The target is a bacterial DinB-like domain-containing protein.

Target sequence: MSIFSDKLEEFKQVKYEVKSLIDLFPPSKREEVLFDKWTLKDVIAHLSHWMEDDLHALNNLAHGKKSYWYPDIEKFNKEGVEKRKKLSWTLVCDEFVSLISNLEAAYTNLPIELQESDMWENHEGTPLRSLIVDIEHWSEEHVPSLTKALEKLGIGAN

Starting minibinder sequence: SEKLRRAARKAYERYLRDRYGSSISEEELQAKLDEADKRFAADSDEELASAIRKYSRKGPGLLALVLND

A model of the two together, with the target as the first chain:
Amino acid sequence: MSIFSDKLEEFKQVKYEVKSLIDLFPPSKREEVLFDKWTLKDVIAHLSHWMEDDLHALNNLAHGKKSYWYPDIEKFNKEGVEKRKKLSWTLVCDEFVSLISNLEAAYTNLPIELQESDMWENHEGTPLRSLIVDIEHWSEEHVPSLTKALEKLGIGAN
Amino acid sequence: SEKLRRAARKAYERYLRDRYGSSISEEELQAKLDEADKRFAADSDEELASAIRKYSRKGPGLLALVLND
Repeated sequence: MSIFSDKLEEFKQVKYEVKSLIDLFPPSKREEVLFDKWTLKDVIAHLSHWMEDDLHALNNLAHGKKSYWYPDIEKFNKEGVEKRKKLSWTLVCDEFVSLISNLEAAYTNLPIELQESDMWENHEGTPLRSLIVDIEHWSEEHVPSLTKALEKLGIGAN
Repeated sequence: SEKLRRAARKAYERYLRDRYGSSISEEELQAKLDEADKRFAADSDEELASAIRKYSRKGPGLLALVLND
């Protein structure tokens, strides 16, 4: 099994773990501020925004195109939340699940020769690197932050 | 606070590694982190939170961890 296949499996596991944590929140907590003016719905919207960008980059790469590296992280993060602010919880969650599935499929179907090819016109970064970065960010930040939030609500403590 | 400073530093380190990839040496990375340590040491909590937002590419989960603590 290749390193890429191993990382793809880890990617799937961590995204499923985050989804499972999200599902433990009661409906009354979905639009309550969780941190820094963001609600749980905003966190999901934010994650979806980055996955959508990753999916676009992978699709471009698969068609012989490169994408442009987005330089303003804070603006990009705000746009993801603002774009989805008026959507229902159901629509935000459906998009999130759909993007996880589509992103998994895009990585799975990526030709082997592209797994370590640069995706960006103006930056170094490969699909394998994207998997590693996602695994790291989701496992080190989102899993523990959601776990702590649930613990404060008295959920999942067993 | 010390927790915010550590989070800002971690966010910045990740940002540097993501931005420069293989073109940043460990020596260059450490030099940038040393300079950032001086800056973060002088920053207010709001300035540190702003730095975390600025550098957190795949989500401000580090800020969430600190603020939920």

All structures and binding outcomes here are computational predictions, and none has been measured.

The first candidate carries K58G in a binder loop and is favored by the calculation. The lysine lies against target W50 and H137, forms salt bridges with D54 and D134, and makes a backbone hydrogen bond with H142. Glycine trades these for a backbone hydrogen bond with target E141, while binder R57 takes over the bridge to D134. A small, flexible residue may let the whole loop settle more comfortably. This design becomes the parent for further substitutions.

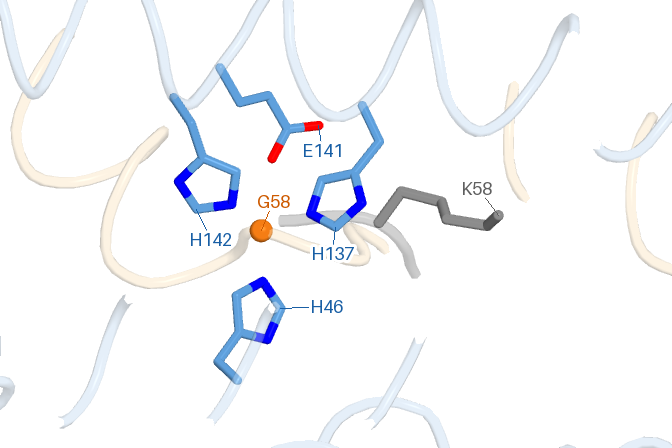
K58G near target H46, H137, E141 and H142, with the old binder laid onto the new pose, the old side chain gray, the new residue orange and target residues blue. Throughout, dashed lines are the polar contacts of just the one model drawn; the discussion ignores those that don't recur across predictions.

Next comes G61F+L62F in the binder's fourth helix, which the calculation favors over the parent. G61 hardly reaches the target, whereas F61 nestles among target F35, W38, D42, V43, H46 and H142, a largely aromatic pocket suited to a nonpolar ring. Binder position 62 rests against target E141 both before and after. The contacts point to F61, although the pair alone cannot settle the credit. Both substitutions are carried forward.

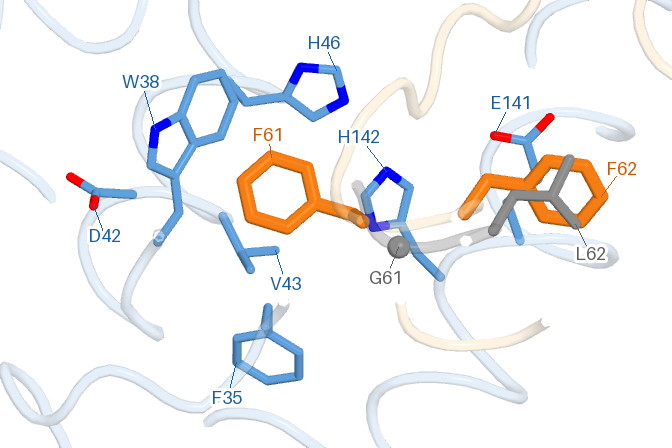
G61F+L62F with target F35, W38, V43, H46, E141 and H142.

R19L+P60K is strongly disfavored. In the parent, R19 of the first helix leans on target W69, and P60 of the fourth helix meets target D36 and W38. The candidate cannot be placed reliably on the target, so there are no new contacts to show which substitution does the damage. The parent stays.

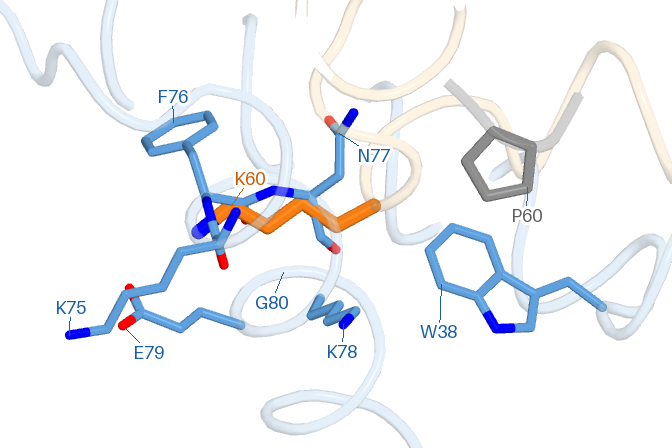
P60K laid onto the parent's pose, with target W38 and K75 through G80.

The calculation disfavors R19S+F61Y. Serine only grazes target W69, where the arginine made fuller contact. Binder Y61 stays in the pocket and hydrogen-bonds to the backbone of target H142, but loses touch with D42 and H46. Either the shortened side chain or the added hydroxyl could be responsible, and neither is kept.

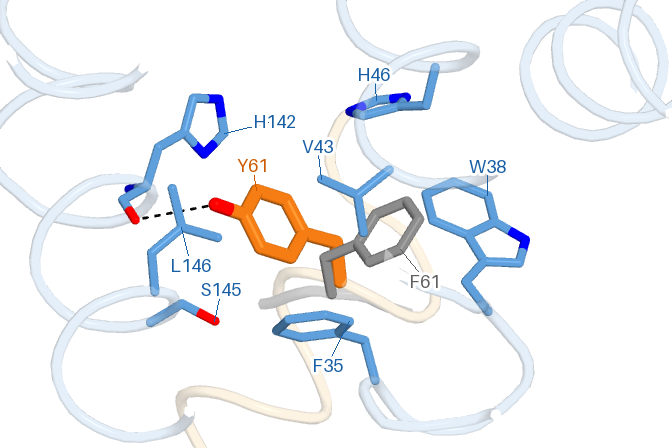
F61Y among target F35, W38, V43, H46, H142 and S145.

With D18Y+S23L, the calculation shows no real preference. Tyrosine in the binder's first helix keeps the aspartate's contact with target V133 and adds a backbone hydrogen bond with H123. In the following loop, leucine gives up the serine's backbone hydrogen bond with target E124. Gain and loss may cancel, and the parent is retained.

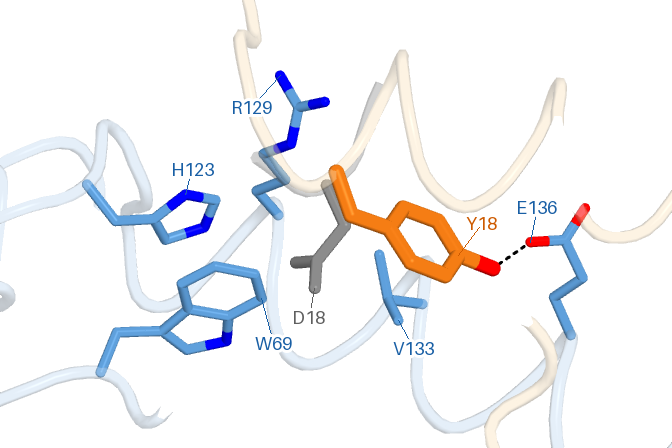
D18Y with target W69, H123, R129, V133 and E136.

The candidate R19L+F62Y+L65F is heavily disfavored. The replaced residues lie against target W69, E141 and the P144 and S145 patch, respectively, and no trustworthy complex emerges once they change. Phenylalanine might be too bulky at binder position 65, but R19L also appeared in the earlier candidate that could not be placed. The cause remains open, and the set is dropped.

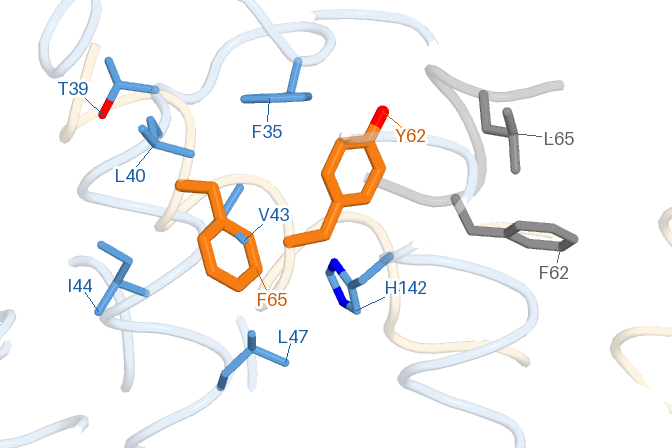
L65F and F62Y laid onto the parent's pose, with target F35, T39, L40, V43, I44, L47 and H142.

F61G, a return to the starting residue, is disfavored by the calculation. Removing the ring empties the pocket around target W38, V43 and H142, leaving only glancing contact with F35 and S145. Binder R57 regains its salt bridge with target D134, but that does not make up the difference. Because only one residue changes, this shows that F61 contributes in its own right, and the parent keeps it.

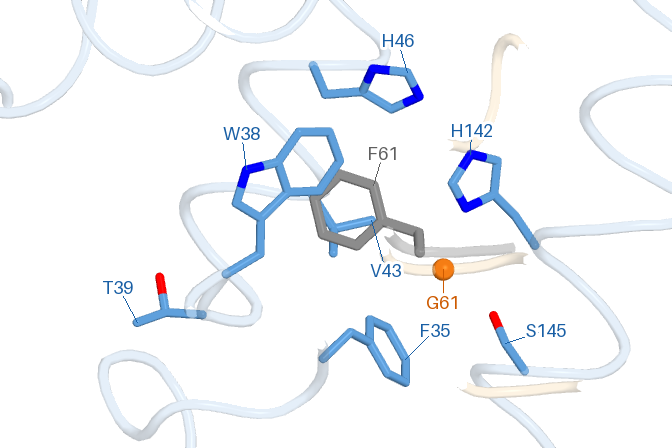
F61G with target F35, W38, V43, H46, H142 and S145.

For R14V+R17Y+R53A, the calculation favors the parent. In the binder's first helix, valine touches target E136 but cannot replace the arginine's salt bridges with E140 and E141. Binder Y17 gains contact with target R129, I132 and V133, while A53 in the third helix largely lets go of target E74. Removing positive charge opposite these glutamates plausibly costs more than the tyrosine returns. None of the substitutions is adopted.

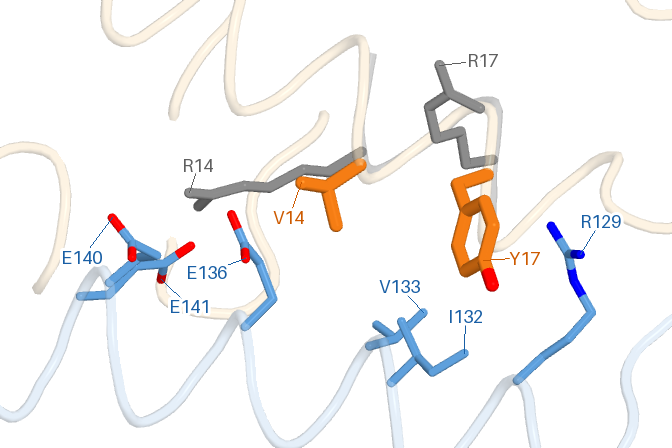
R14V and R17Y facing target R129, I132, V133, E136, E140 and E141.

K54R+N68I comes out about level with the parent. Lysine and arginine at binder position 54 both merely skim target I73 and E74. Near the binder's C terminus, isoleucine exchanges the asparagine's hydrogen bond with target K152 for contact with K148. This looks like an even trade at the edge of the interface, and the parent is unchanged.

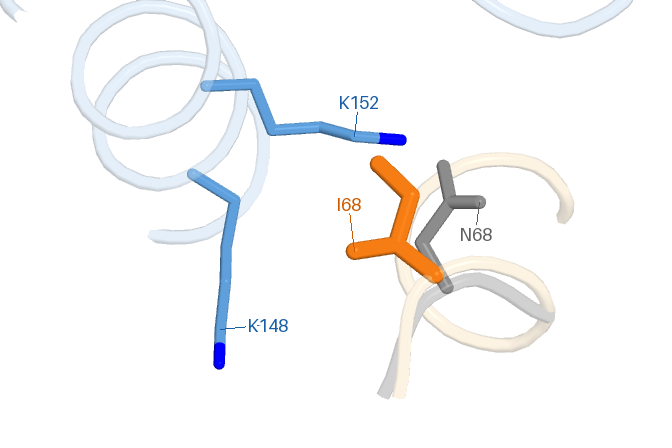
N68I beside target K148 and K152.

The calculation favors Y20K+F61P+F62Y. Binder P61 still meets target F35, W38 and H142 and adds a backbone hydrogen bond with S145, though it fills less of the pocket than phenylalanine. Proline is often comfortable in the first turn of a helix, so it may steady the backbone while supplying a compact nonpolar ring. Binder position 20 remains at the fringe of target E124, and position 62 stays against target E141. No substitution is isolated here, and all pass into the new parent.

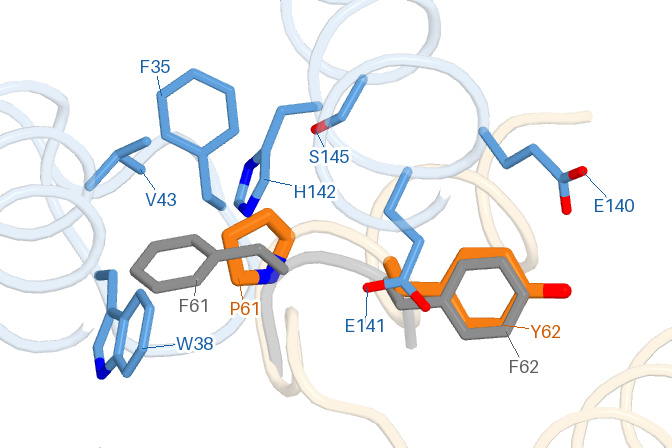
F61P and F62Y with target F35, W38, V43, E141, H142 and S145.

On its own, S23P is strongly disfavored. This binder loop serine makes only faint contact with target E124, yet the proline version has no dependable placement on the target. Such a small contact does not explain the result, though proline might restrict the loop's shape. Serine is retained.

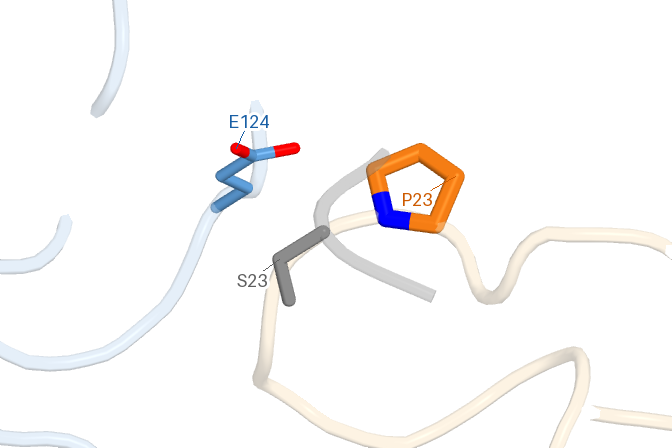
S23P laid onto the parent's pose near target E124.

The combination S23P+E28G+S50E is disfavored. This time binder P23 rests against target E124, so proline there does not rule out a modelled complex. Position 28 in the binder's second helix has no consistent target contact either way. In the third helix, S50 has none either, but its replacement puts a negative charge near target E74, where repulsion is likely. The parent stands.

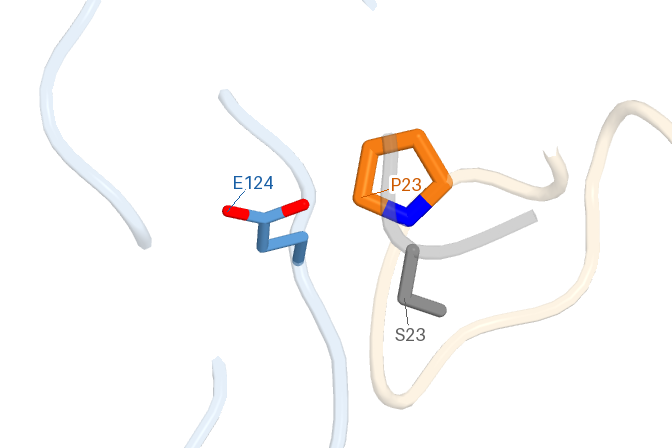
S23P next to target E124.

D18R+L65A+N68D is favored by the calculation. Binder D18 had a salt bridge with target R129 and a backbone hydrogen bond with H123; arginine instead lies along target V133 and pairs with E136 and E141. In the binder's fourth helix, alanine touches target S145 and K148 where leucine touched P144 and S145, and aspartate turns a hydrogen bond with target K152 into a salt bridge. Better charge matching in both regions is a reasonable reading, even though binder K10 loses its bridge to target E140. The substitutions enter the parent together, their separate shares unknown.

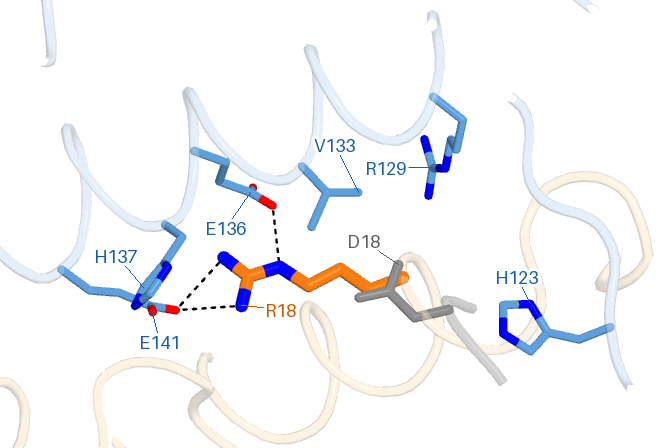
D18R with target H123, R129, V133, E136, H137 and E141.

The calculation strongly disfavors R17D+A64I+A65E. Binder D17 forms a salt bridge with target R129 in place of a backbone hydrogen bond, but nearby binder R14 and R18 both lose their bridges to target E141. Binder I64 keeps the alanine's contacts with target F35 and D36, and binder E65 brings a charge against target P144 and S145. One attractive new pair may come at the expense of a wider network. The candidate is set aside.

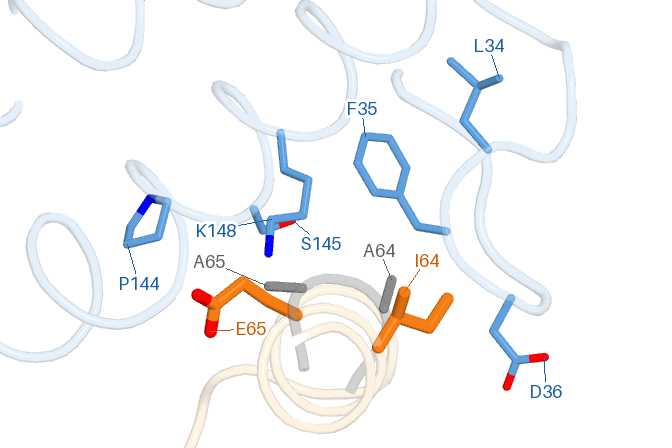
A65E and A64I with target L34, F35, D36, P144, S145 and K148.

R53E+Y62K is disfavored by a wide margin. In the parent, R53 forms a salt bridge with target D36, despite the nearby positive charge of target K37, and binder Y62 covers target E141. Glutamate would be expected to repel D36, and lysine removes an aromatic surface. With no reliable complex for this candidate, both explanations are tentative, and the parent remains.

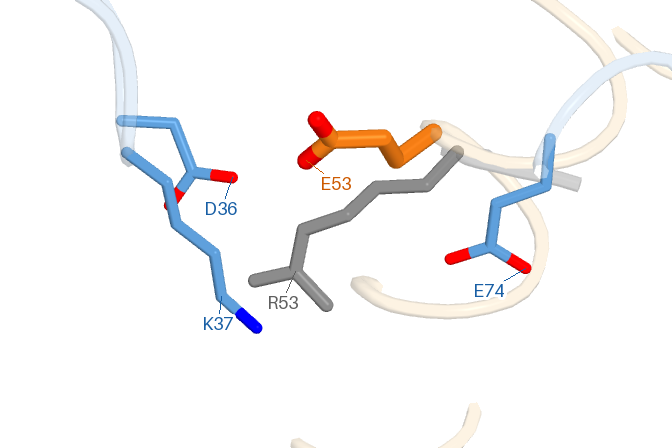
R53E laid onto the parent's pose, with target D36, K37 and E74.

Y55H, in the binder's third helix, is disfavored by the calculation. Both rings only brush target I73, and the one change elsewhere is an added contact between binder R57 and target V133. The contacts do not account for this outcome. Tyrosine stays.

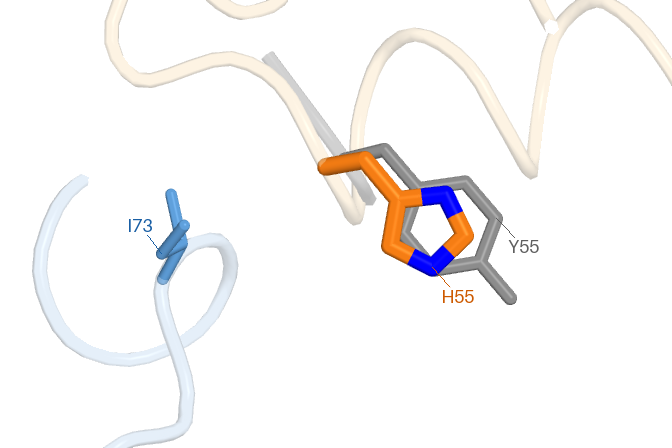
Y55H beside target I73.

S22R is neither favored nor disfavored. The binder's loop serine hydrogen-bonds to target E124, while arginine forms salt bridges with both E124 and D118. Meanwhile, binder R18 loses its close fit against target E136. Exposed salt bridges compete with water, which may be why the additions bring no net predicted benefit. The substitution is not carried forward.

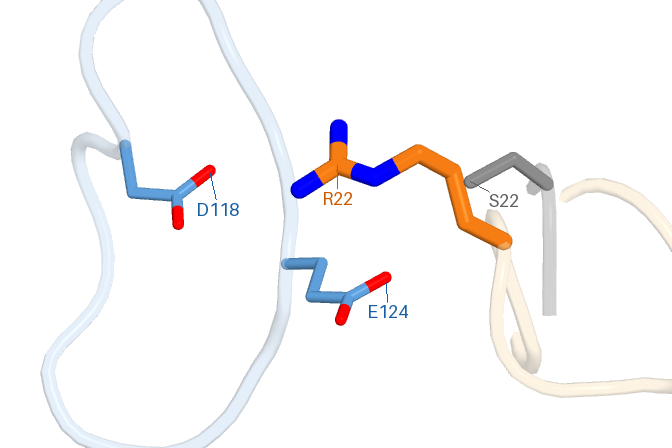
S22R with target D118 and E124.

G58K restores the starting lysine, and the calculation strongly disfavors it. Instead of recovering its original partners, the lysine pairs with target E140 and lies against E141, and the glycine's backbone hydrogen bond disappears. Binder R14 loses its bridge to target E141, and binder R17 and R18 lose contacts too. A long side chain here seems to disturb the surrounding interface, consistent with the first candidate. The parent keeps glycine.

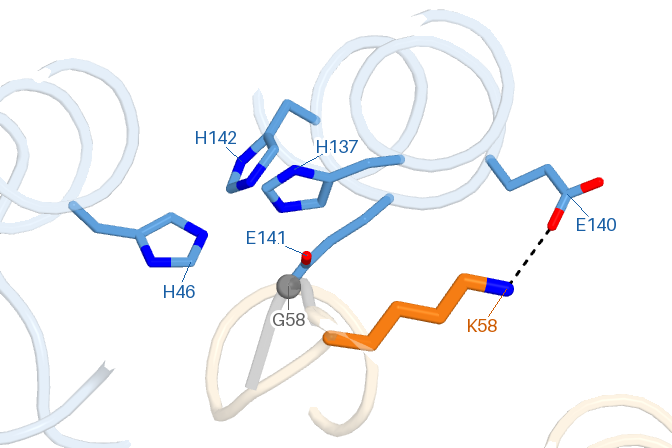
G58K among target H46, H137, E140, E141 and H142.

R19Q+R57T+A64D is heavily disfavored. Binder T57 preserves the contacts with target W50, H137 and N77 but cannot form the arginine's salt bridge with D134. Binder Q19 swaps contact with target W69 for a backbone hydrogen bond with H123. Binder D64 gains a hydrogen bond to the backbone of target D36, yet sets one acidic residue beside another. Poorer charge matching is a plausible shared cause, and the parent is kept.

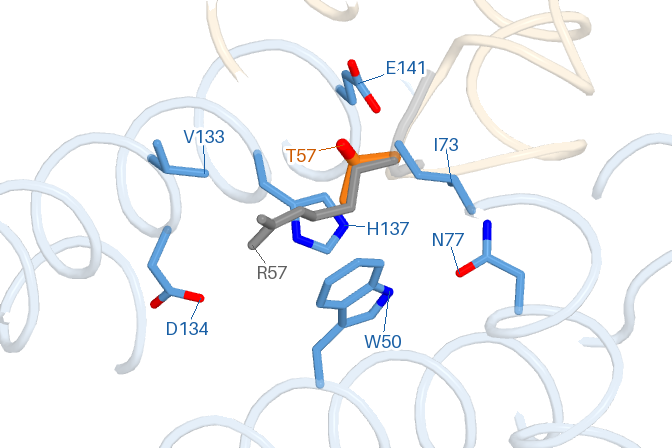
R57T with target W50, I73, N77, V133, D134, H137 and E141.

The best design overall carries D18R+Y20K+K58G+G61P+L62Y+L65A+N68D, and the calculation strongly favors it over the start, with a confidently predicted interface.

Its sequence: SEKLRRAARKAYERYLRRRKGSSISEEELQAKLDEADKRFAADSDEELASAIRKYSRGGPPYLAAVLDD

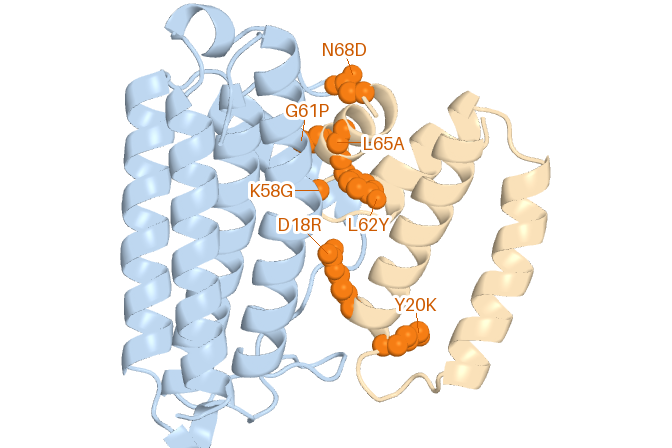
The whole final complex, with the target pale blue, the binder pale orange and side chains that differ from the start as orange spheres.

Against this target, the predictions favor a binder that presents positive charge to the acidic surface. Binder R14 and R18 engage the cluster of target E136, E140 and E141, binder R57 pairs with target D134 while lying against W50 and H137, and binder R53 meets target D36. At the C-terminal end the charges reverse, with binder D68 facing target K148 and K152.

The predictions also favor glycine at binder position 58 and a nonpolar ring at 61, in the pocket formed by target F35, W38, V43 and H142. Phenylalanine serves there, and the best design uses proline. Around it, binder P60, Y62, A64 and A65 provide uncharged contact surfaces, while in the first helix R19 rests on target W69.

The clearest things to avoid in the binder, each tested alone, are lysine at 58, glycine at 61, proline at 23 and histidine at 55. Combined substitutions argue less directly against removing the arginines at 14, 19, 53 and 57, or placing acidic side chains near target D36 and E74. Above all, the predictions favor keeping the pocket occupied and the arginine network intact over simply adding contacts.